# Fitting a minibinder to a methionine-rich patch on an SCP2 domain

A surface that mixes oily and charged side chains poses two problems at once: a binder has to cover the nonpolar parts closely while leaving each charge with either a partner or access to water. The target here, a bacterial SCP2 domain-containing protein, offered such a site. It was mostly helical, with flexible methionines, phenylalanines and a leucine lying alongside lysine, arginine and glutamate.

Target sequence: MKKLLAGVLVSAIAFAKPVFMDAEWAKQFCEVWNNTPELVEKLGKSESWTEVPERKLFLYRKDCGPEKQIQLTIKNENGRAVCVYGGWKKDEKTDNDFLMYADTKRWLEMGRKEYGPMKAMLFGRLKFEGPRFVAMKNMGPFEAFLDKIDEVEADTSRCP

Starting minibinder, 63 residues long: SEDEKRLEDLSIEYGLLVQLYNEEEAEIAAGLATEHDKRENEKFKKEIKKTYKKVVAAAKKVN

Modelled complex:
């Protein structure tokens, strides 16, 4: 009597890329943030940004709906703006925090550096809620943030 | 050119500042703004004036 050998299932799931702006994407982007001096060092030394010890960024893809937002928690420590959490939204947005949303194609255009944050906001391609003066005073870091959106390889054909 | 690029960038900044200022003014007129929001919008008014002067100066360099 011969026993059938079960086939070895090579799990590609452990190596599957995240869906754009899902929790795993946000976790990886938090690491990208921490490796970006324009974000960590420039914001960490920004008088307007560091007026509070912590700021959260909430992001979603407008064409996927607002129900699943990711969160980045940025702490200001020792002259550095360090990402300490990246994942699904888990905290409420306060007046110190930012919400940003755009259609998926607009996120990708910004990641490819087709235009910067000011043009994106002016022409309605990036929607923005939060401390407006802080954003306007930190457009260099804001541009660096948008430039890094495509740094994490992700599936953009599906919603999170 | 660098001069044309700078003029374009300043013009976009000016346009965005005016847009944000006008949106907050609408909220103020509707009774939806805090005193903090009103003070922040006064900062925008000052930034608009500063940026306008930069646009004018940049335009002279292009022409």
């Amino acid at each position: 009597m011969k026993k059938l050998l079960a086939g070895v299932l090579v799990s590609a799931i452990a190596f599957a890329k995240p869906v754009f702006m899902d929790a795993e994407w946000a976790k990886q982007f938090c690491e990208v943030w921490n490796n970006t001096p324009e974000l960590v060092e420039k914001l960490g030394k920004s008088e307007s940004w560091t007026e509070v010890p912590e700021r959260k960024l909430f992001l979603y893809r407008k064409d996927c709906g607002p129900e699943k937002q990711i969160q980045l928690t940025i702490k200001n420590e020792n002259g550095r703006a360090v990402c300490v959490y990246g994942g699904w939204k888990k905290d409420e947005k306060t007046d110190n925090d930012f919400l940003m949303y755009a259609d998926t194609k607009r996120w990708l255009e910004m990641g490819r550096k087709e235009y910067g944050p000011m043009k994106a906001m002016l022409f309605g391609r990036l929607k923005f809620e939060g401390p407006r003066f802080v954003a306007m005073k930190n457009m260099g870091p804001f541009e660096a943030f948008l430039d890094k959106i495509d740094e994490v390889e992700a599936d953009t054909s599906r919603c999170p | 050119s660098e001069d044309e690029k700078r003029l374009e960038d300043l013009s976009i900044e000016y346009g965005l500042l005016v847009q944000l200022y006008n949106e907050e003014e609408a909220e103020i007129a509707a009774g939806l703004a805090t005193e903090h929001d009103k003070r922040e919008n006064e900062k925008f008014k000052k930034e608009i004036k500063k940026t306008y002067k930069k646009v004018v100066a940049a335009a002279k360099k292009v022409n």

Nothing was measured in a lab; every structure and outcome here came from a prediction model.

In the starting complex, the binder's first helix laid I12, E13, L16, L17 and L20 across the region around target M118, M121 and M136. At either end of that strip, binder E8 formed a salt bridge with target K119, and binder E24 with target R132. From the second helix, binder K43, F44 and E47 gathered around target F133. Each round made one or more replacements in the running best and was judged against it, beginning with this design.

## The edges beside target R132 and F133

Round 1 tested E23→Y, and due to this replacement the predicted interaction was undermined. Binder E23, on the first helix, had only grazed target R132, yet with tyrosine there the binder could not be placed with confidence. Losing a negative charge near the arginine may have mattered, or the ring may have been awkward to accommodate, but so faint a contact did not settle the cause. The starting design remained the running best.

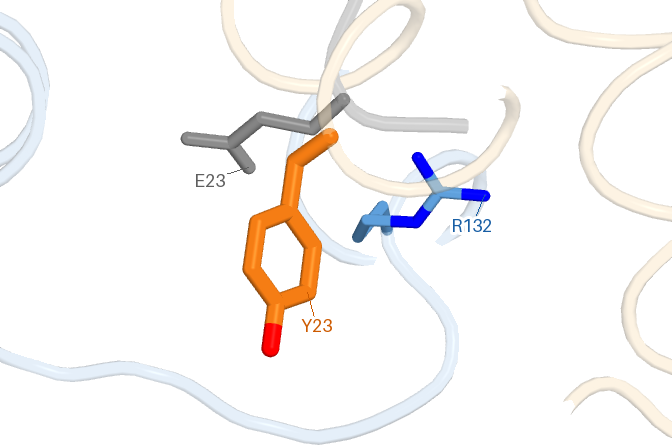
E23→Y beside target R132, with the old side chain in gray, the new one in orange and the target in blue. The close-ups each come from a single predicted structure, whose polar contacts are dashed; the text follows the consensus of the predictions, so the two can differ.

In round 2, the K43→E mutant honestly looked like a wash in the prediction. Binder position 43, on the second helix, rested against target F133 as either lysine or glutamate, and binder E40 picked up a contact with the same ring. Since reversing the charge made little difference, the contact probably relied on the methylene groups that both side chains carry. The replacement was not kept.

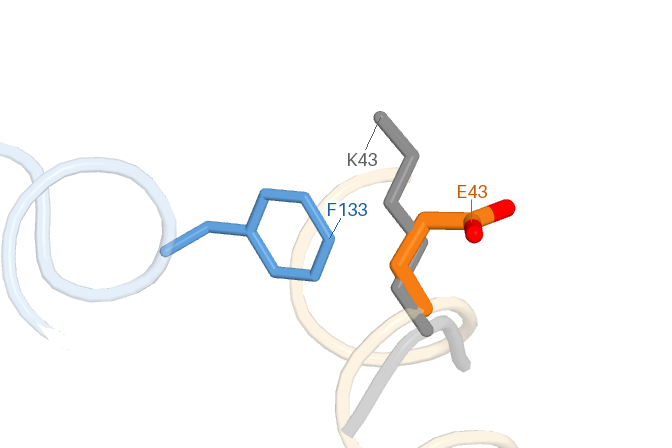
K43→E next to target F133.

## The first helix along the methionine patch

Here was the takeaway for L16→H in round 3: predicted binding deteriorated sharply. Binder L16 had sat in the middle of the strip, among target M118, M121 and M136, and the histidine variant gave no reliable binding geometry. Histidine's ring nitrogens need hydrogen-bond partners, which a cluster of methionines would be poorly equipped to supply. Leucine stayed.

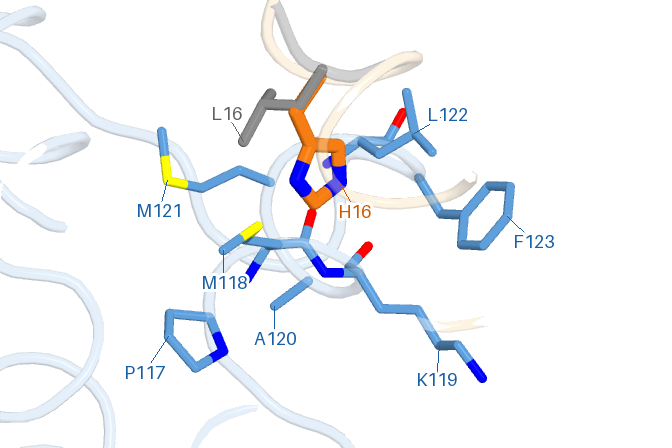
L16→H, laid onto the earlier design's pose, with the target stretch from P117 to F123, including M118 and M121.

Once L17→F was in place in round 4, the binder was predicted to hold the target more loosely. Binder L17 had leaned on target M136, whereas the phenylalanine variant had no well-defined placement. Aromatic rings often pair well with methionine, so the likelier difficulty was the size and flatness of the ring in a space that had suited leucine. The running best was unchanged.

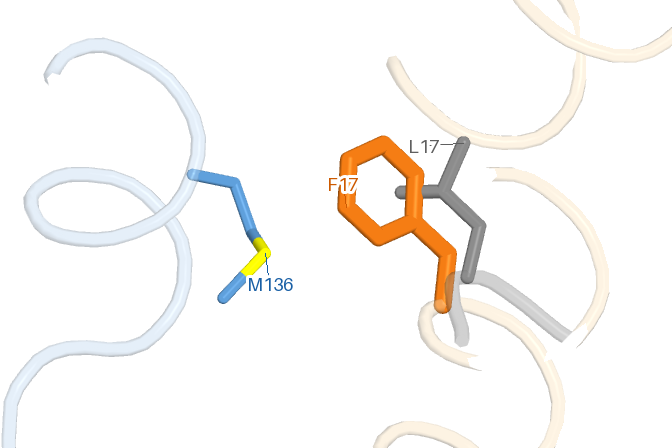
L17→F beside target M136.

The model's output for I12→V, in round 5, was essentially unaltered binding. Binder I12 had touched target M118 and K119, and valine reached the same residues. Both side chains branch at the beta carbon, and the extra carbon of isoleucine apparently added little. With nothing gained, I12 was retained.

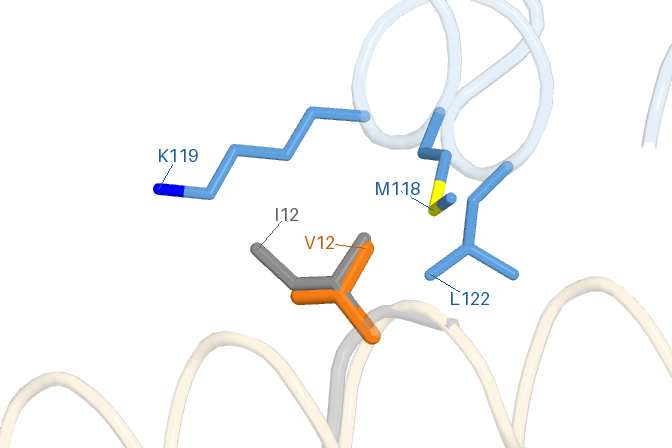
I12→V with target M118, K119 and L122.

Round 6 tried I12→W, and the predicted consequence was weakened binding. Isoleucine's packing against target M118 and K119 gave way to an uncertain complex. Read together with the valine result, this suggested a position that could tolerate a little trimming but could not easily house a broad indole ring. Isoleucine again stayed.

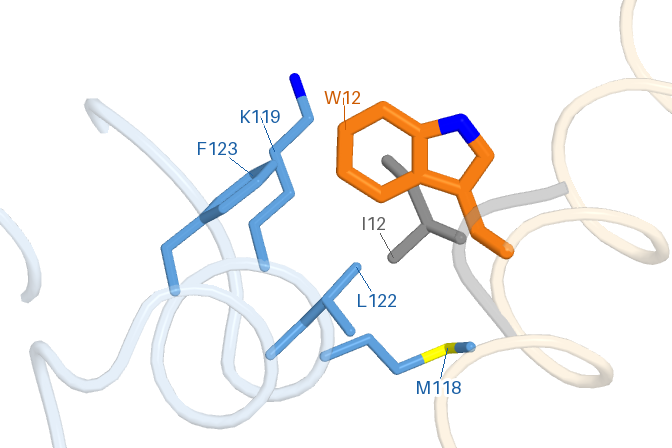
I12→W with target M118, K119, L122 and F123.

Due to L16→I in round 7, the modelled interaction was severely undermined. Where binder L16 had nestled among target M118, M121 and M136, its isomer left the binder without a trustworthy pose. Isoleucine is just as oily, but it branches closer to the backbone and is less favorable in a helix. With histidine also faring badly, the position appeared to require a particular shape as well as nonpolar character, and leucine was kept.

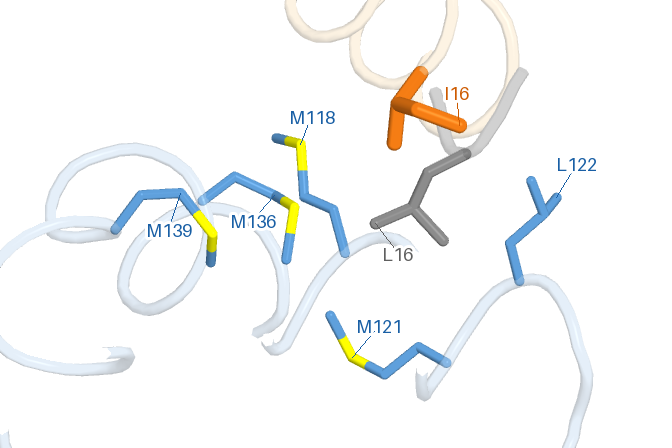
L16→I among target M118, M121, L122, M136 and M139.

The E13→D mutant of round 8 frankly looked like a long step backward in the prediction. Binder E13 had lain against target M118, and the aspartate variant could not be positioned reliably. Aspartate keeps the charge but is shorter by a methylene, so it may have offered the methionine too little hydrocarbon; it is also a poorer helix former. The variant was dropped.

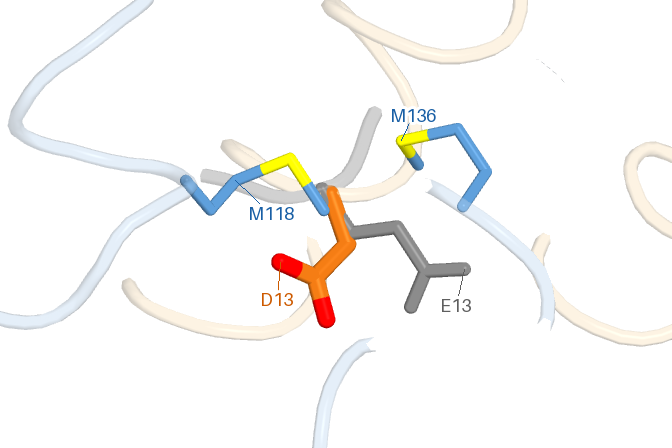
E13→D with target M118 and M136.

## The first helix from its middle toward target R132

For E24→W in round 9, the takeaway was that computed binding deteriorated greatly. Binder E24 had formed a salt bridge with target R132, and no convincing arrangement emerged with tryptophan. The replacement removed a charge and added a great deal of bulk at the same time, so this round alone could not say which mattered. E24 remained in the running best.

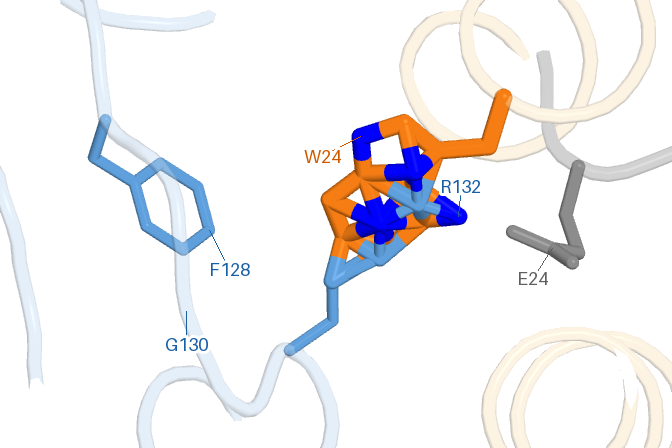
E24→W near target F128, G130 and R132.

Once V18→I was made in round 10, the binder was expected to bind about as before. Neither valine nor isoleucine at this first-helix position made a lasting contact with the target, which probably explained why an added carbon went unnoticed. The starting design was still the running best.

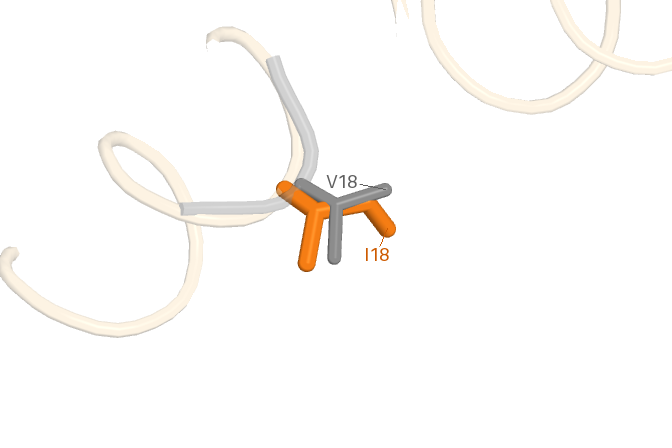
V18→I, with no target residue close enough to be drawn.

In round 11, the model's output for L20→W was improved binding. Binder L20 had packed against target R132 and M136, with a backbone hydrogen bond to R132. Tryptophan kept that bond and the arginine packing, and it reached target M121 and F128, a strand residue, in place of M136. Binder L16 also lost its contact with target M136. The indole seemed to fill space that leucine could not reach, offering a broad face to sulfur, ring and arginine alike. The W20 variant became the running best.

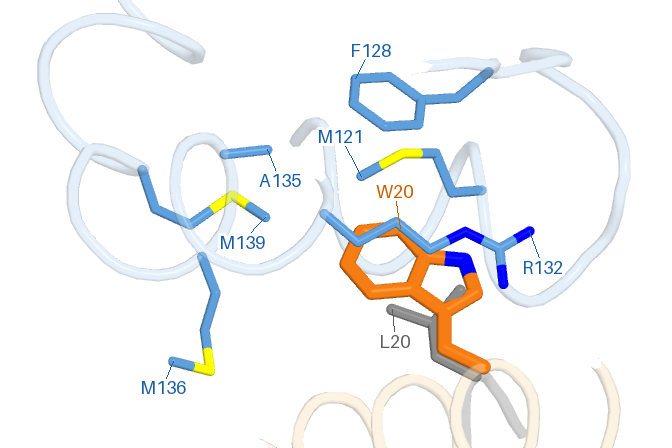
L20→W among target M121, F128, R132, A135, M136 and M139.

## Around target M118 and L122

The consequence of E13→I in round 12 was weakened predicted binding relative to the W20 design. Isoleucine still touched target M118, as binder E13 had, but neighboring binder I12 lost the contact it made with target L122 in that design. Both aspartate and isoleucine had now fallen short here, suggesting that glutamate's long, helix-friendly stem mattered more than charge or oiliness alone. E13 was kept.

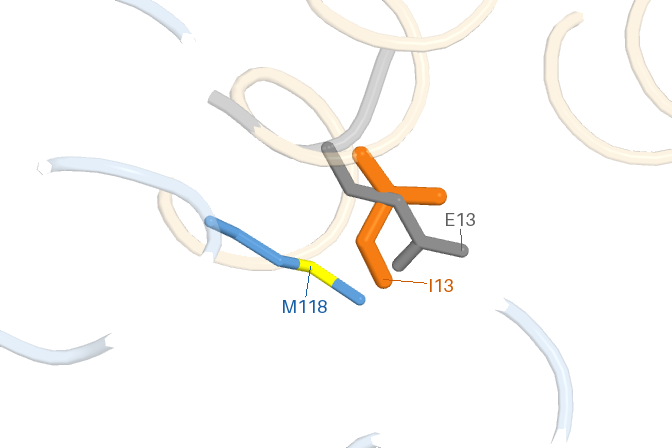
E13→I beside target M118.

Due to L16→M in round 13, the computed interaction was undermined. In the running best, binder L16 contacted target M118, M121 and L122; methionine held on to M121 and L122 but let go of M118. An unbranched, flexible chain presumably could not fill the site as leucine's forked tip did, which agreed with the shape preference inferred from isoleucine. Leucine stayed.

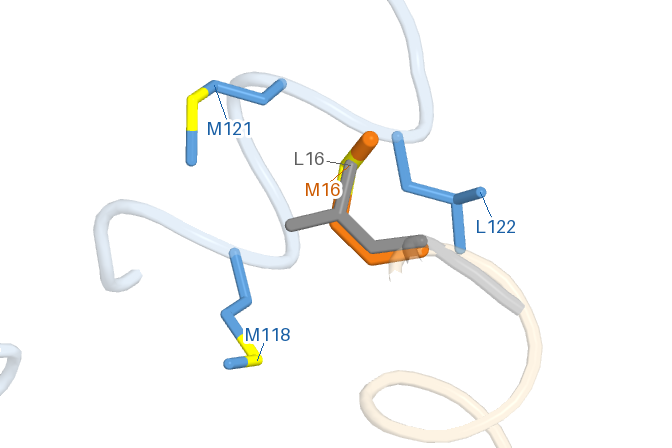
L16→M with target M118, M121 and L122.

## The charged rim at target R132 and E51

Round 14 combined E23→Q/H36→K/K43→E, and the mutant honestly looked like an improvement in the prediction. Binder E23, which in the W20 design formed a salt bridge with target R132, became a glutamine that hydrogen-bonded to it. On the second helix, binder H36 had lacked a steady partner, whereas K36 formed a salt bridge with E51 in a target loop. Binder position 43 stayed against target F133.

Elsewhere, binder E8 regained its salt bridge with target K119, and binder W20 added packing on target A135 and M136 while losing its backbone hydrogen bond to R132. A salt bridge between binder E47 and target K137 also disappeared. The new charge pair at K36 was a plausible contributor, and K43→E alone had been neutral in the starting design, but no single replacement could be credited. All three were carried into the new running best.

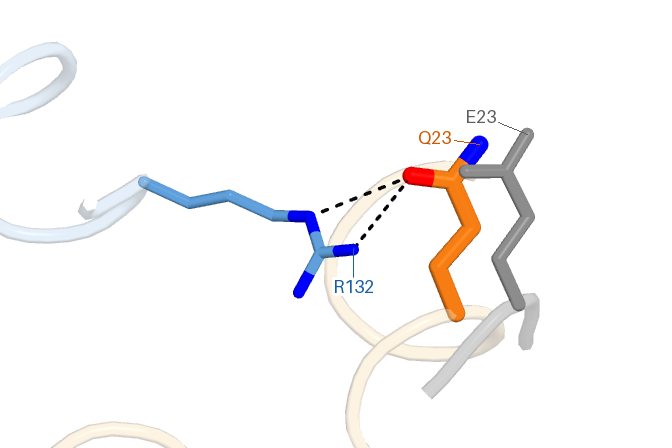
E23→Q beside target R132.

The takeaway for E24→G in round 15 was that predicted binding improved. The salt bridge from binder E24 to target R132 was gone, glycine merely brushed the arginine, and binder L16 lost touch with target L122. These contacts did not account for the gain. One possibility, consistent with the poor showing of tryptophan here, was that free space beside the arginine was worth more than this charge pair, at least with W20 present. G24 joined the running best.

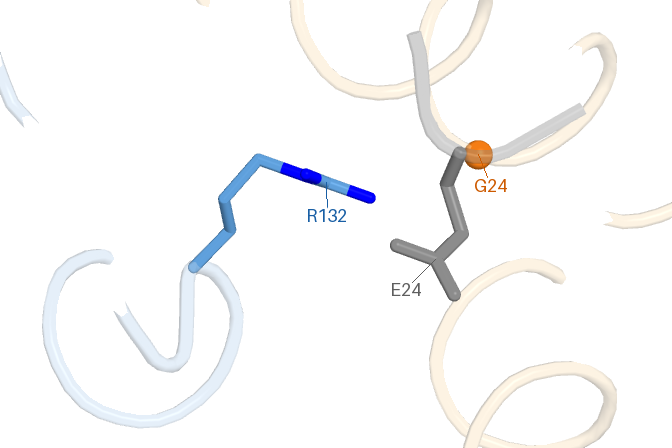
E24→G beside target R132.

## The second helix and the nonpolar center

Once F44→L was introduced in round 16, the binder was modelled as binding more loosely. Binder F44 had spanned target R132, F133 and M136, but leucine reached only M136. Binder L16 recovered its contact with target L122, which evidently did not compensate. The phenyl ring probably supplied both the reach and the flat surface needed to meet an arginine and another aromatic ring. F44 was retained.

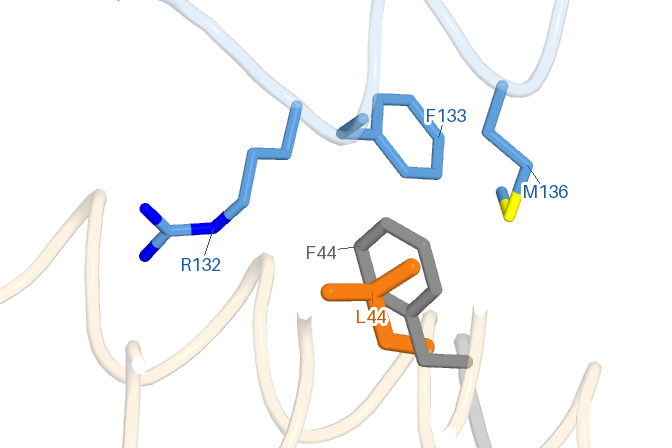
F44→L with target R132, F133 and M136.

For D37→Q in round 17, the model reported practically unaltered binding. This second-helix position had no persistent contact with the target before or after, so removing its charge had little to act on. The running best kept D37.

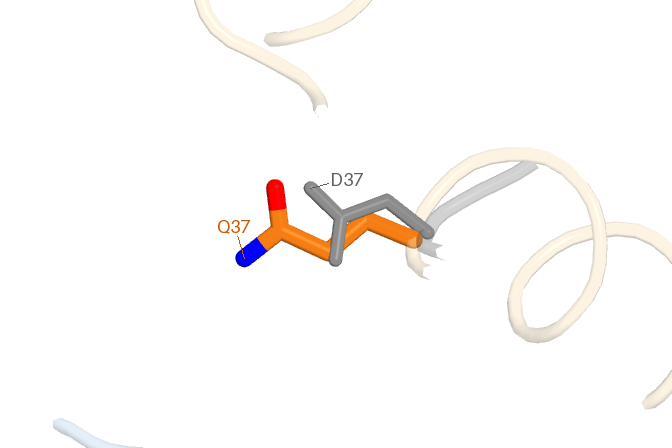
D37→Q, with no target residue near enough to appear.

Round 18 applied L16→I/E43→Q/F44→I, and the predicted consequence was greatly weakened binding. Binder I16 still met target M118 and M121, and binder Q43 still met target F133. Binder I44, however, gave up the phenylalanine's packing and only skimmed target R132. Binder W20 lost target A135, and although binder E40 no longer sat close to the like charge of target E51, any relief was insufficient. Earlier rounds made positions 16 and 44 the natural suspects, but their shares could not be separated. None of these replacements was kept.

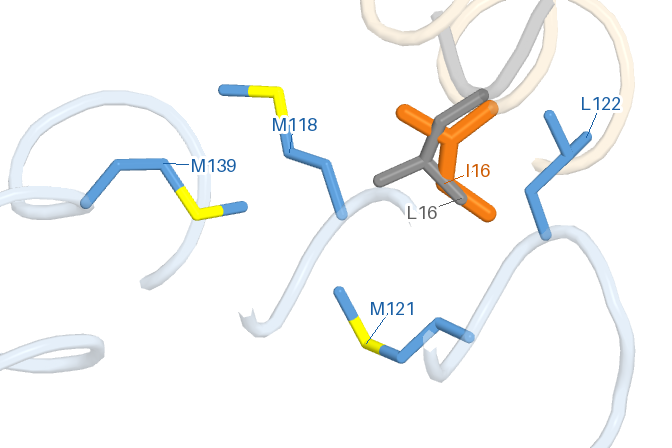
L16→I with target M118, M121, L122 and M139.

## The interface as a whole

The overall best was the design from round 15, carrying L20→W/E23→Q/E24→G/H36→K/K43→E. It ranked far above the start in predicted binding, and its interface was modelled with confidence.

Final sequence: SEDEKRLEDLSIEYGLLVQWYNQGEAEIAAGLATEKDKRENEEFKKEIKKTYKKVVAAAKKVN

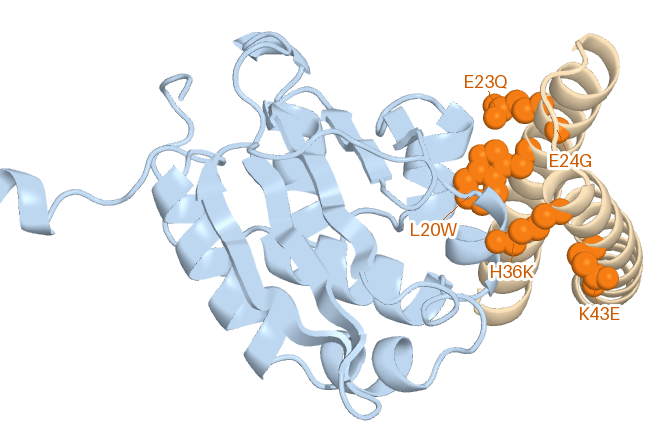
The final complex, with the target in pale blue, the binder in pale orange and the side chains that differ from the start as orange spheres.

The predictions favored a closely fitted nonpolar center. They preferred a large aromatic at binder position 20, where tryptophan finally lay against target M121, F128, R132, A135, M136 and M139, and phenylalanine at binder position 44, across target R132, F133 and M136. Leucine suited binder position 16, against target M118 and M121, and position 17, against target M136. Beside target M118, binder position 12 called for a compact aliphatic side chain and position 13 for glutamate.

At the rim, the favored design paired binder E8 with target K119, binder E27 with target R132 and binder K36 with target E51. It had glutamine at binder position 23 and glycine at 24, while position 43 accepted either charge against target F133. The predictions argued against large rings at binder positions 12, 17, 23 and 24, against aspartate or isoleucine at 13, against even close relatives of leucine at 16, and against exchanging the ring at 44 for a smaller aliphatic side chain.